# Tuning a minibinder against a HEPN domain-containing protein

The target is a HEPN domain-containing protein from the Parcubacteria group.

Target sequence: MPKLDVPTKTINKSQYKNYLQKANEFFSAMRDAYLDEIWNAVALNAVHAAVSANDAFCTYHYGVRCVSPKHADAVKLLISLSKDEETKKNSTHLAWLINRKNLVEYEARLFTAKEAETATKHAERFLRWVKSKLS

Starting minibinder: MVTKEEFIEELEKAISEVEEHQEEVADKALKILDEKGEFDKDDMEDFATDIAVVILVAMRENKKFLKFVAEKSGLDPEKYLSPFR

Backbone model:
Amino acid sequence: MPKLDVPTKTINKSQYKNYLQKANEFFSAMRDAYLDEIWNAVALNAVHAAVSANDAFCTYHYGVRCVSPKHADAVKLLISLSKDEETKKNSTHLAWLINRKNLVEYEARLFTAKEAETATKHAERFLRWVKSKLS
Amino acid sequence: MVTKEEFIEELEKAISEVEEHQEEVADKALKILDEKGEFDKDDMEDFATDIAVVILVAMRENKKFLKFVAEKSGLDPEKYLSPFR
């Protein structure tokens, strides 16, 4: 295992399917919340979908997942493991979602419809990209 | 009971909301075509994501419209929401 600045857990690569299933389930919950105009649930499920998708990616390609309590470390792990420009570009979707969730969770402010729509776009982009790398 | 006027007013709200989202996507796409003459791969990915959101908006607005009509008709809207389950 390469030395990493982010705490990781070694995991059997076949477990990526479980993380992908979780990502799909959170994405579906995100869409259901969107249909019901539950904007905070949209944002939260978008984040969970993206984090689970990242775990699927890291497990599939590298046999590891992030176990850091710091959400930003998931992004750091991703770009440390896969250093190409495509990964760097797509990691911005994960970073955006994580940063937005942290801000909302630590303040009383509610997500708006526009923010939920943006969260949906980032989650869709990241999940689609990850899926294209798991075939 | 839902009146014709109530039905039309609520229908127009749903149409307007979907149309507004679709126009925003179209305006963005047309600006790209005006400036670049074509979509590259990144432009196409952006457009596909934007359209996916328009589809979600259309589903959301039509679900709200169906619930409105059912409720105004004195019916239980949950009995008519199977397409959204």

Every structure and outcome here is a computed prediction, and none comes from a binding measurement.

## Round 1: D42Y, E45W, L56F, V57F

With D42Y, E45W, L56F and V57F, the binder is predicted to bind far worse, so the starting design remains the incumbent. All four positions lie on its second helix. Asp42 normally forms a salt bridge with the target's Lys89, and Glu45 has a backbone hydrogen bond with the target's Arg128. Leu56 and Val57 rest against the target's Tyr34, with Leu56 also reaching Arg31.

The variant cannot be placed reliably on the target, so its contacts are unknown. Lost charge and added aromatic bulk are both plausible causes.

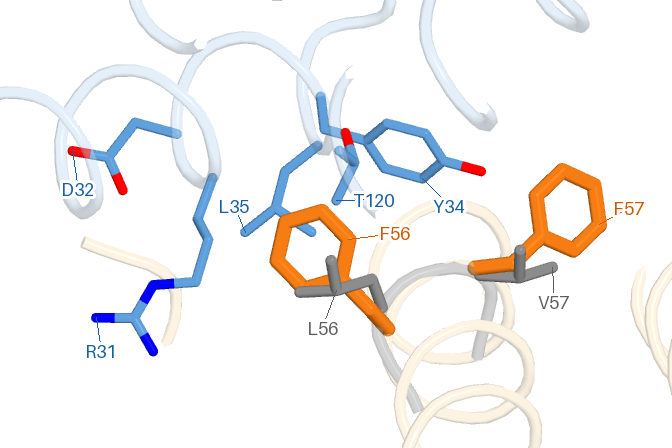
L56F and V57F, overlaid on the earlier pose near the target's Arg31, Tyr34 and Leu35, with old side chains gray, new ones orange and target residues blue. Here and below, any dashes link polar atoms that lie close in one sampled model; a bond that most other predictions lack is treated as absent in the text.

## Round 2: D42A, D46M, L56S

Predicted affinity falls sharply with D42A, D46M and L56S, and the incumbent stays. The first two replacements remove the acids that pair with the target's Lys89 and Arg125. The third leaves a small polar serine where leucine covered the target's Arg31 and Tyr34. No dependable complex emerges, and the blame cannot be divided.

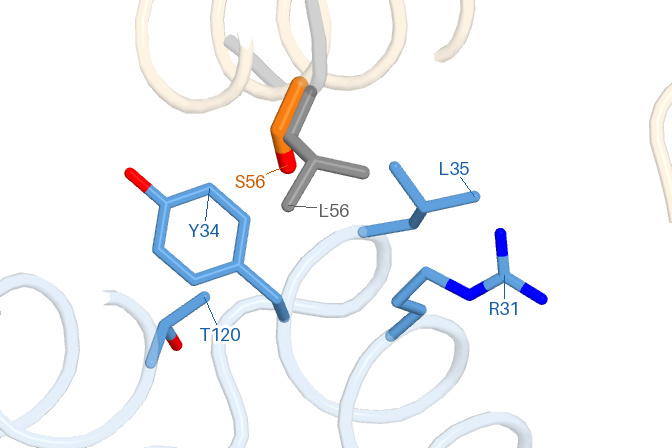
L56S, overlaid on the earlier pose beside the target's Arg31, Tyr34 and Leu35.

## Round 3: D42N, E45P, D46E, T49I

The combination of D42N, E45P, D46E and T49I comes out far behind in the prediction and is dropped. The incumbent's Thr49 hydrogen-bonds to the target's Glu124, Arg125 and Arg128, which an isoleucine side chain cannot do. D46E keeps its charge, but D42N neutralizes the partner of the target's Lys89. Proline at 45, lacking a backbone NH, may also distort the second helix. The binding mode is too uncertain to check these ideas.

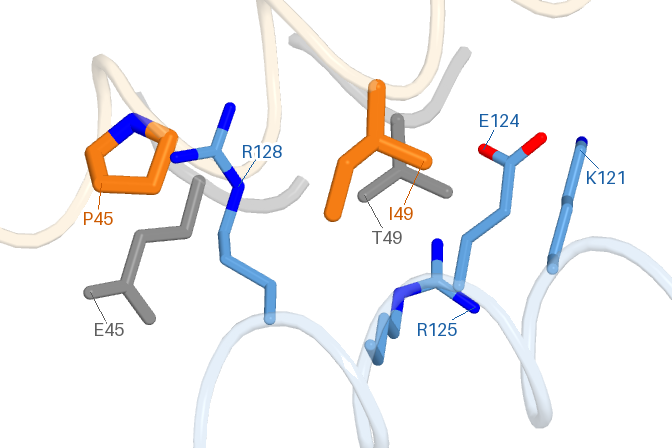
T49I and E45P with the target's Lys121, Glu124, Arg125 and Arg128.

## Round 4: H21F, D46T, L56Q

Together, H21F, D46T and L56Q are predicted to be very damaging, and none is kept. His21, on the binder's first helix, hydrogen-bonds to the target's Glu117, and phenylalanine has no donor to offer. Threonine at 46 gives up the charge facing the target's Arg125, while glutamine puts a polar amide at the nonpolar position 56. Any of these could contribute, as the variant finds no clear position on the target.

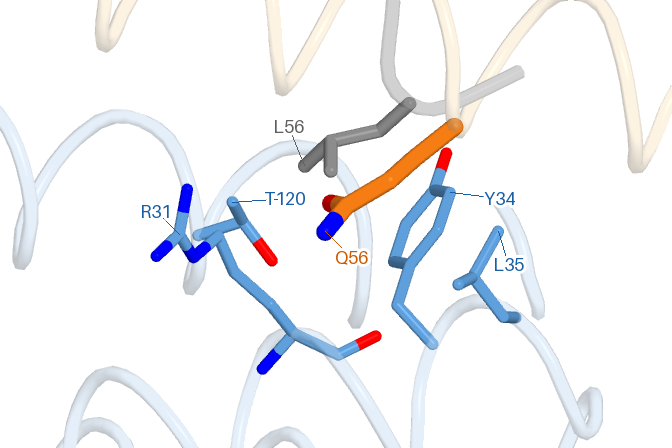
L56Q near the target's Arg31, Tyr34 and Leu35.

## Round 5: V53F

V53F is predicted to bind better and becomes the incumbent. Valine, on the second helix, touches the target's Glu117 and Lys121. Phenylalanine keeps both and extends to Tyr34 and Thr120. The binder's Leu56 also picks up the target's Leu35, although His21 loses its hydrogen bond and Arg60 loses touch with the target's Trp39.

With only one replacement, the credit is clear. The ring probably fills space that valine leaves open, lying between the target's tyrosine and the carbon-rich stems of its charged side chains. Even a charged patch can offer nonpolar surface.

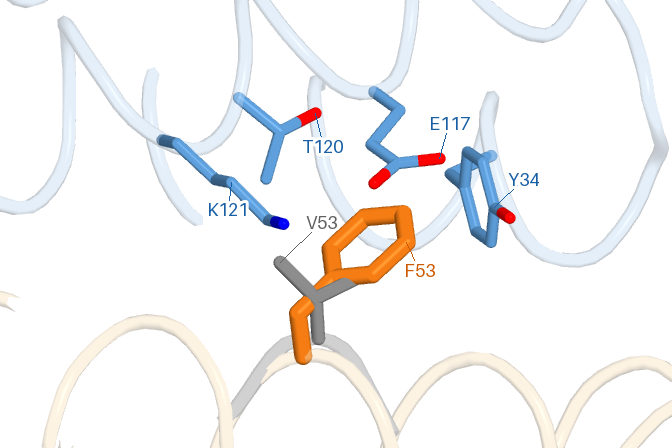
V53F among the target's Tyr34, Glu117, Thr120 and Lys121.

## Round 6: E45Q, D50S, F53M, R60Q

A variant carrying E45Q, D50S, F53M and R60Q underperforms badly in silico, leaving the incumbent in place. In that design, Glu45 pairs with the target's Arg125, Asp50 with Lys121, and Arg60 hydrogen-bonds to Tyr34. The replacements neutralize all three binder residues and swap the ring at 53 for a flexible chain. No trustworthy complex results, perhaps because charge pairing and shape fit suffer at once.

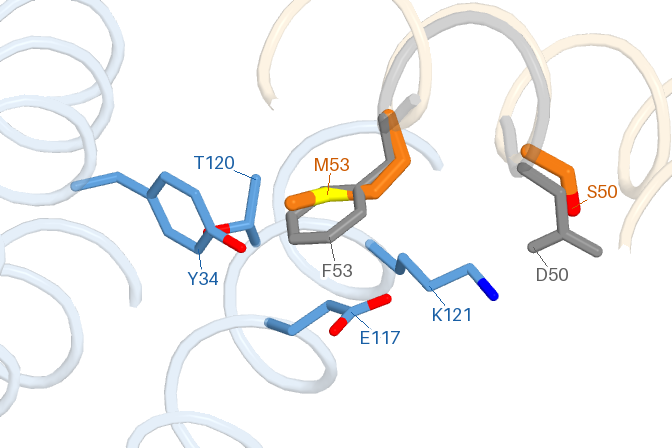
F53M and D50S with the target's Tyr34, Glu117, Thr120 and Lys121.

## Round 7: K63N

K63N lowers predicted affinity and is not adopted. Lys63, farther along the second helix, forms a salt bridge with the target's Asp36. The shorter, neutral asparagine only grazes the target's Leu35. Other contacts shift too, including a new bridge from the binder's Lys41 to the target's Glu86 and a lost hydrogen bond from Thr49 to the target's Glu124. The simplest inference is that a long, positive side chain opposite Asp36 is worth keeping.

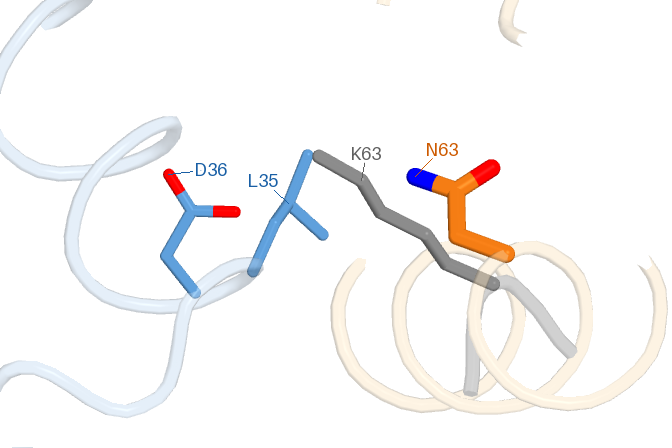
K63N beside the target's Leu35 and Asp36.

## Round 8: L56F, R60Y, F84Y

L56F, R60Y and F84Y come out far behind the incumbent in the prediction and are discarded. The binder's Leu56 and Arg60 both lie against the target's Tyr34 and Leu35, while Phe84, in a loop near the binder's end, just brushes Leu35. Rigid rings at 56 and 60 might crowd this patch, and tyrosine removes a positive charge near the target's Glu37. Without a reliable placement, these remain guesses.

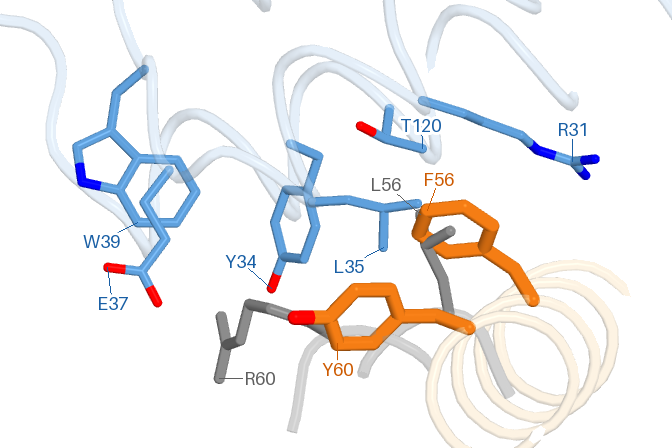
L56F and R60Y near the target's Arg31, Tyr34, Leu35, Glu37 and Trp39.

## Round 9: D46R, T49S, R60K

The set D46R, T49S and R60K is predicted to be tolerated, finishing about level with the incumbent, which stays. Arginine at 46 turns a salt bridge with the target's Arg125 into a meeting of positive charges. The bridges from the binder's Glu45 and Asp50 disappear as well. Serine at 49 keeps threonine's hydrogen bonds to the target's Glu124 and Arg128 but no longer touches Lys121.

Lysine at 60 gives up the hydrogen bond to the target's Tyr34, yet reaches Trp39 and forms a salt bridge with Glu37. The binder's His21 also regains its bond to the target's Glu117. Gains and losses may be cancelling, so the tie does not show that each replacement is harmless.

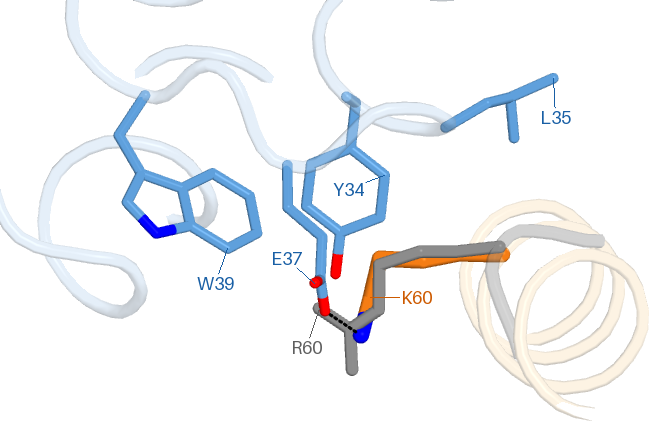
R60K with the target's Tyr34, Leu35, Glu37 and Trp39.

## Round 10: E24L, R60E, K64R

With E24L, R60E and K64R, predicted affinity drops steeply, and the incumbent holds. Leucine at 24, on the first helix, removes an acid near the target's Glu117. Arginine at 64 preserves the charge that pairs with the target's Glu37. R60E, however, places a negative charge beside that same Glu37. Repulsion makes it the leading suspect, though it is not tested alone and the modelled complex is unreliable.

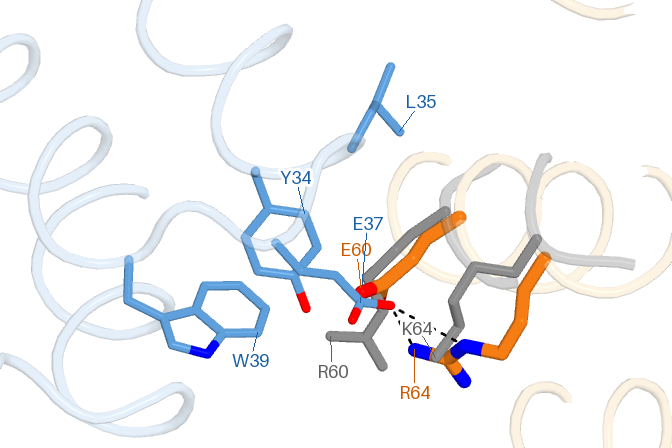
R60E and K64R near the target's Tyr34, Leu35, Glu37 and Trp39.

## Round 11: V57W

On its own, V57W is predicted to bind far worse and is rejected. Val57 sits against the target's Tyr34, one helical turn from the binder's Phe53. With tryptophan there, the binder has no well-defined place on the target. The likely reason is too little room for the large indole, which also fits the result of the round 1 variant containing V57F.

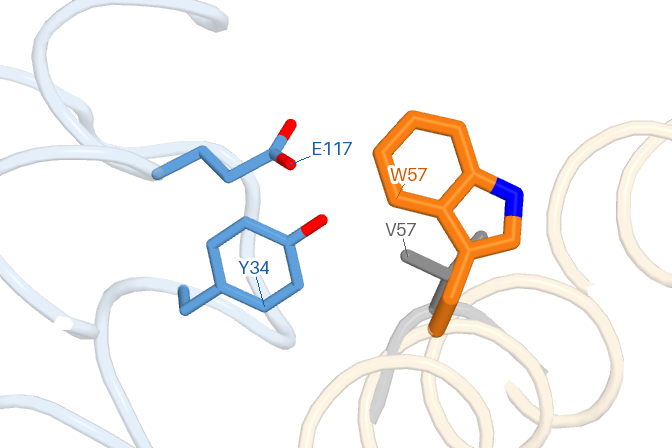
V57W beside the target's Tyr34 and Glu117.

## Round 12: D42E, A48V, F53L, V57I

D42E, A48V, F53L and V57I together underperform the incumbent in silico and are set aside. Glutamate at 42 retains the salt bridges to the target's Lys89 and Arg125, and isoleucine at 57 still meets Tyr34. Valine at 48 settles against the target's Arg128, which alanine hardly reaches. Leucine at 53 loses the target's Tyr34 and Thr120, falling back to the partners valine had. Given round 5, that is the most plausible cost.

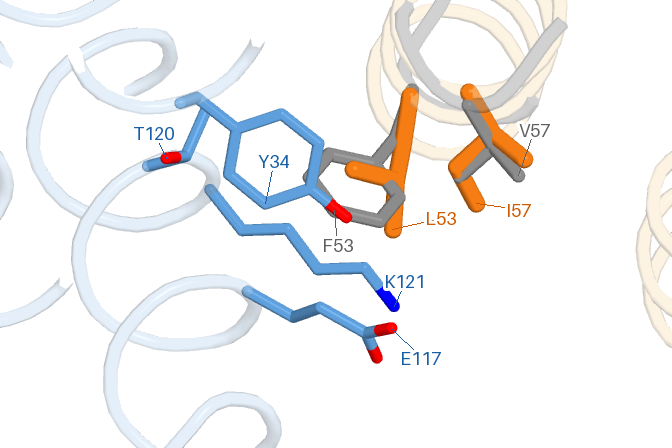
F53L and V57I with the target's Tyr34, Glu117, Thr120 and Lys121.

## Round 13: H21K, A48V, A52E

The trio H21K, A48V and A52E comes out ahead in the prediction, and all three enter the new incumbent. Where histidine only skims the target's Glu117, lysine forms a salt bridge, despite the target's Lys114 nearby. Valine at 48 again leans on the target's Arg128. Glutamate at 52 contacts the target's Glu124, which alanine does not, although their charges match.

Elsewhere, the binder's Lys41 pairs with the target's Glu86, Glu45 moves its salt bridge from the target's Arg125 to Arg128, and Thr49 loses its hydrogen bond to the target's Glu124. The new pairing and packing may outweigh the repulsions, but no single replacement can claim the gain.

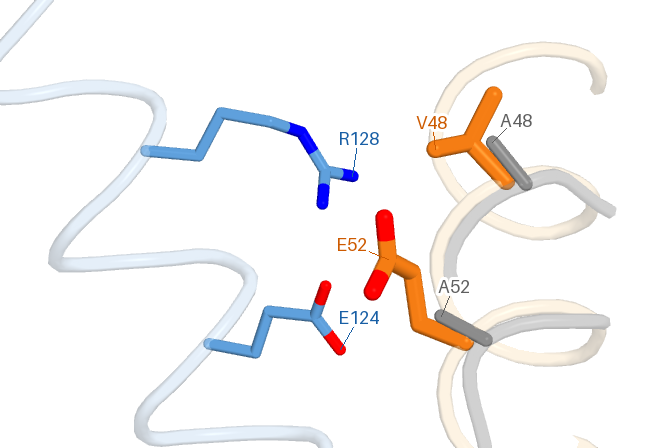
A52E and A48V beside the target's Glu124 and Arg128.

## Round 14: D42W, F53N, R60I

D42W, F53N and R60I are predicted to be severely damaging, so the incumbent is unchanged. Tryptophan removes an acid near the target's Lys89 and Arg125, and asparagine replaces the ring at 53 with a small polar group. Isoleucine at 60 cannot reproduce arginine's hydrogen bond to the target's Tyr34 or its bridge to Glu37. The complex is left unresolved, possibly because several well-separated footholds are disturbed together.

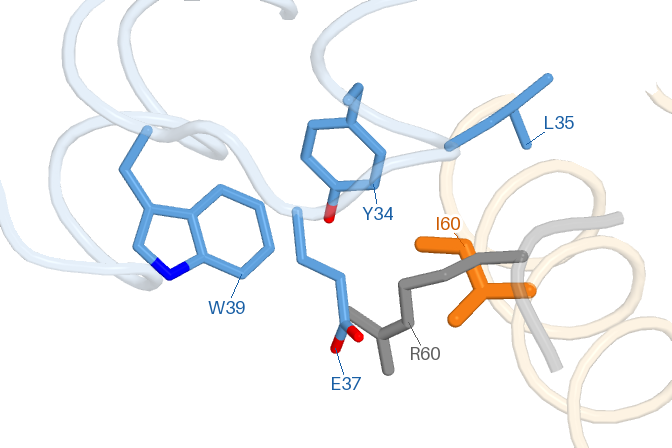
R60I near the target's Tyr34, Leu35, Glu37 and Trp39.

## Round 15: K41Q, D42L, K67S

The variant with K41Q, D42L and K67S is predicted to bind worse and goes no further. Glutamine at 41 loses the salt bridge to the target's Glu86. Leucine at 42 still touches the target's Lys89 but cannot pair with Arg125, and the binder's Glu45 loses its bridge to the target's Arg128. Position 67 makes no lasting contact either way. Weaker charge pairing at this end of the helix is a reasonable explanation.

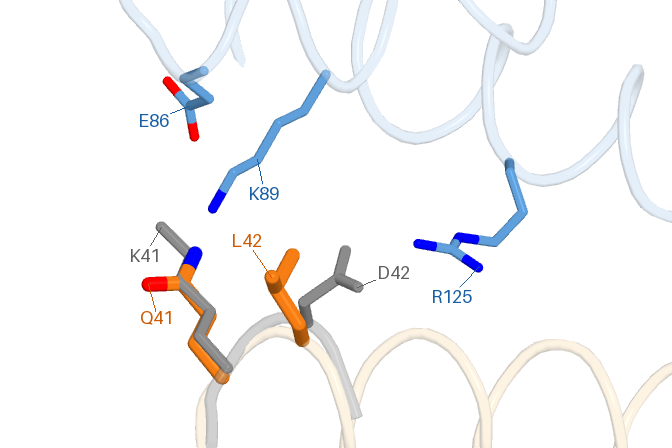
D42L and K41Q with the target's Glu86, Lys89 and Arg125.

## Round 16: E45A, D50N, F53Y, R60Q

Predicted affinity falls a long way with E45A, D50N, F53Y and R60Q, and the incumbent remains. The replacements at 45, 50 and 60 remove the charges that pair with the target's Arg128, Lys121 and Glu37, respectively. Tyrosine keeps a ring at 53 but adds a hydroxyl that needs room and a partner. The variant's placement is doubtful, and with so many charges gone, tyrosine itself cannot be judged.

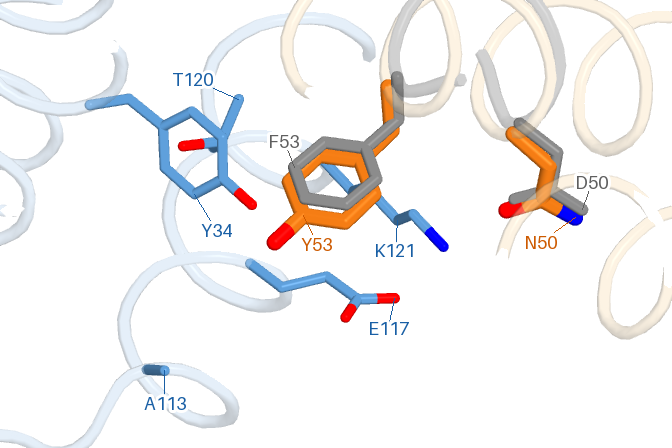
F53Y and D50N, overlaid on the earlier pose near the target's Tyr34, Glu117, Thr120 and Lys121.

## Round 17: E71K

E71K comes out behind in the prediction and is not retained. Neither residue at this second-helix position stays in touch with the target. The only interface difference is that the binder's Glu61 no longer sits near the target's Glu37, which should, if anything, ease repulsion. The contacts do not explain this result.

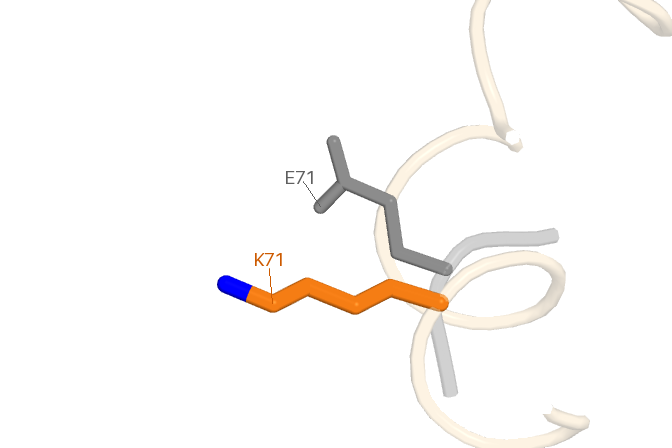
E71K, with no target residue close enough to be drawn.

## Round 18: S16K, E38K, R60K, N62F

The combination S16K, E38K, R60K and N62F is predicted to be advantageous and becomes the incumbent. Positions 16 on the first helix, 38 in a loop and 62 on the second helix have no persistent target contacts before or after. Lysine at 60 keeps arginine's packing against the target's Tyr34, Leu35 and Glu37, along with the Glu37 salt bridge. As in round 9, it trades the Tyr34 hydrogen bond for contact with Trp39.

That fit may help, but R60K is never tested alone. The other replacements could act through overall charge or the binder's own fold.

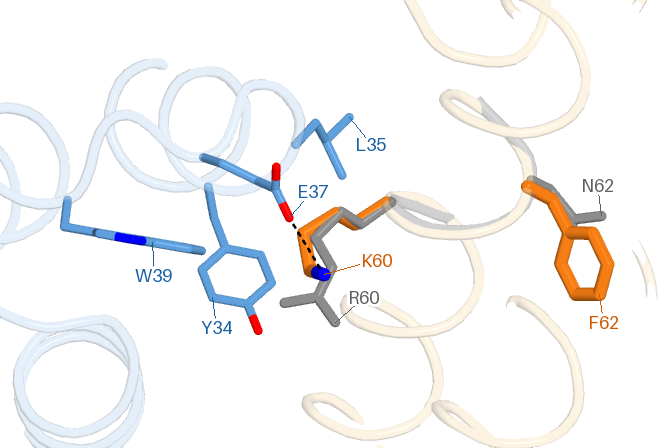
R60K and N62F, shown with the target's Tyr34, Leu35, Glu37 and Trp39.

## The resulting design

The round 18 design is the best overall. It carries S16K, H21K, E38K, A48V, A52E, V53F, R60K and N62F, has a confidently modelled interface, and is predicted to bind far better than the start.

Final sequence: MVTKEEFIEELEKAIKEVEEKQEEVADKALKILDEKGKFDKDDMEDFVTDIEFVILVAMKEFKKFLKFVAEKSGLDPEKYLSPFR

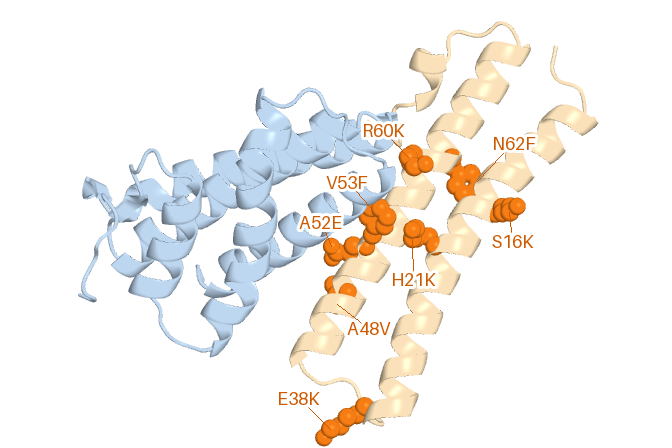
The whole final complex, with the target pale blue, the binder pale orange and side chains that differ from the start as orange spheres.

## What this target wants from a binder

The predictions favor a long helix with a nonpolar middle and matched charges on either side. The best-supported choice is phenylalanine at binder position 53, spanning the target's Tyr34, Glu117, Thr120 and Lys121. Beside it, they favor the moderately sized Leu56 and Val57 against the target's Tyr34, with Leu56 and Met59 covering Leu35.

Toward the start of that helix, the favored design sets acids at 42, 45, 46 and 50 opposite the target's Lys89, Arg128, Arg125 and Lys121. A small hydroxyl side chain at 49 supplies hydrogen bonding, and Val48 rests on the target's Arg128. The target's acids are met by lysines: 21 for Glu117, 41 for Glu86, 60 and 64 for Glu37, and 63 for Asp36. Of these charge pairs, only the one at 63 is tested by a lone replacement.

The predictions argue most directly against tryptophan at 57, against trading Lys63 for asparagine and, for unclear reasons, against lysine at 71. More tentatively, since the evidence comes from combined replacements, they disfavor losing the ring at 53, making 56 polar or aromatic, removing the positive charge at 60, and neutralizing several of the helix's acids at once.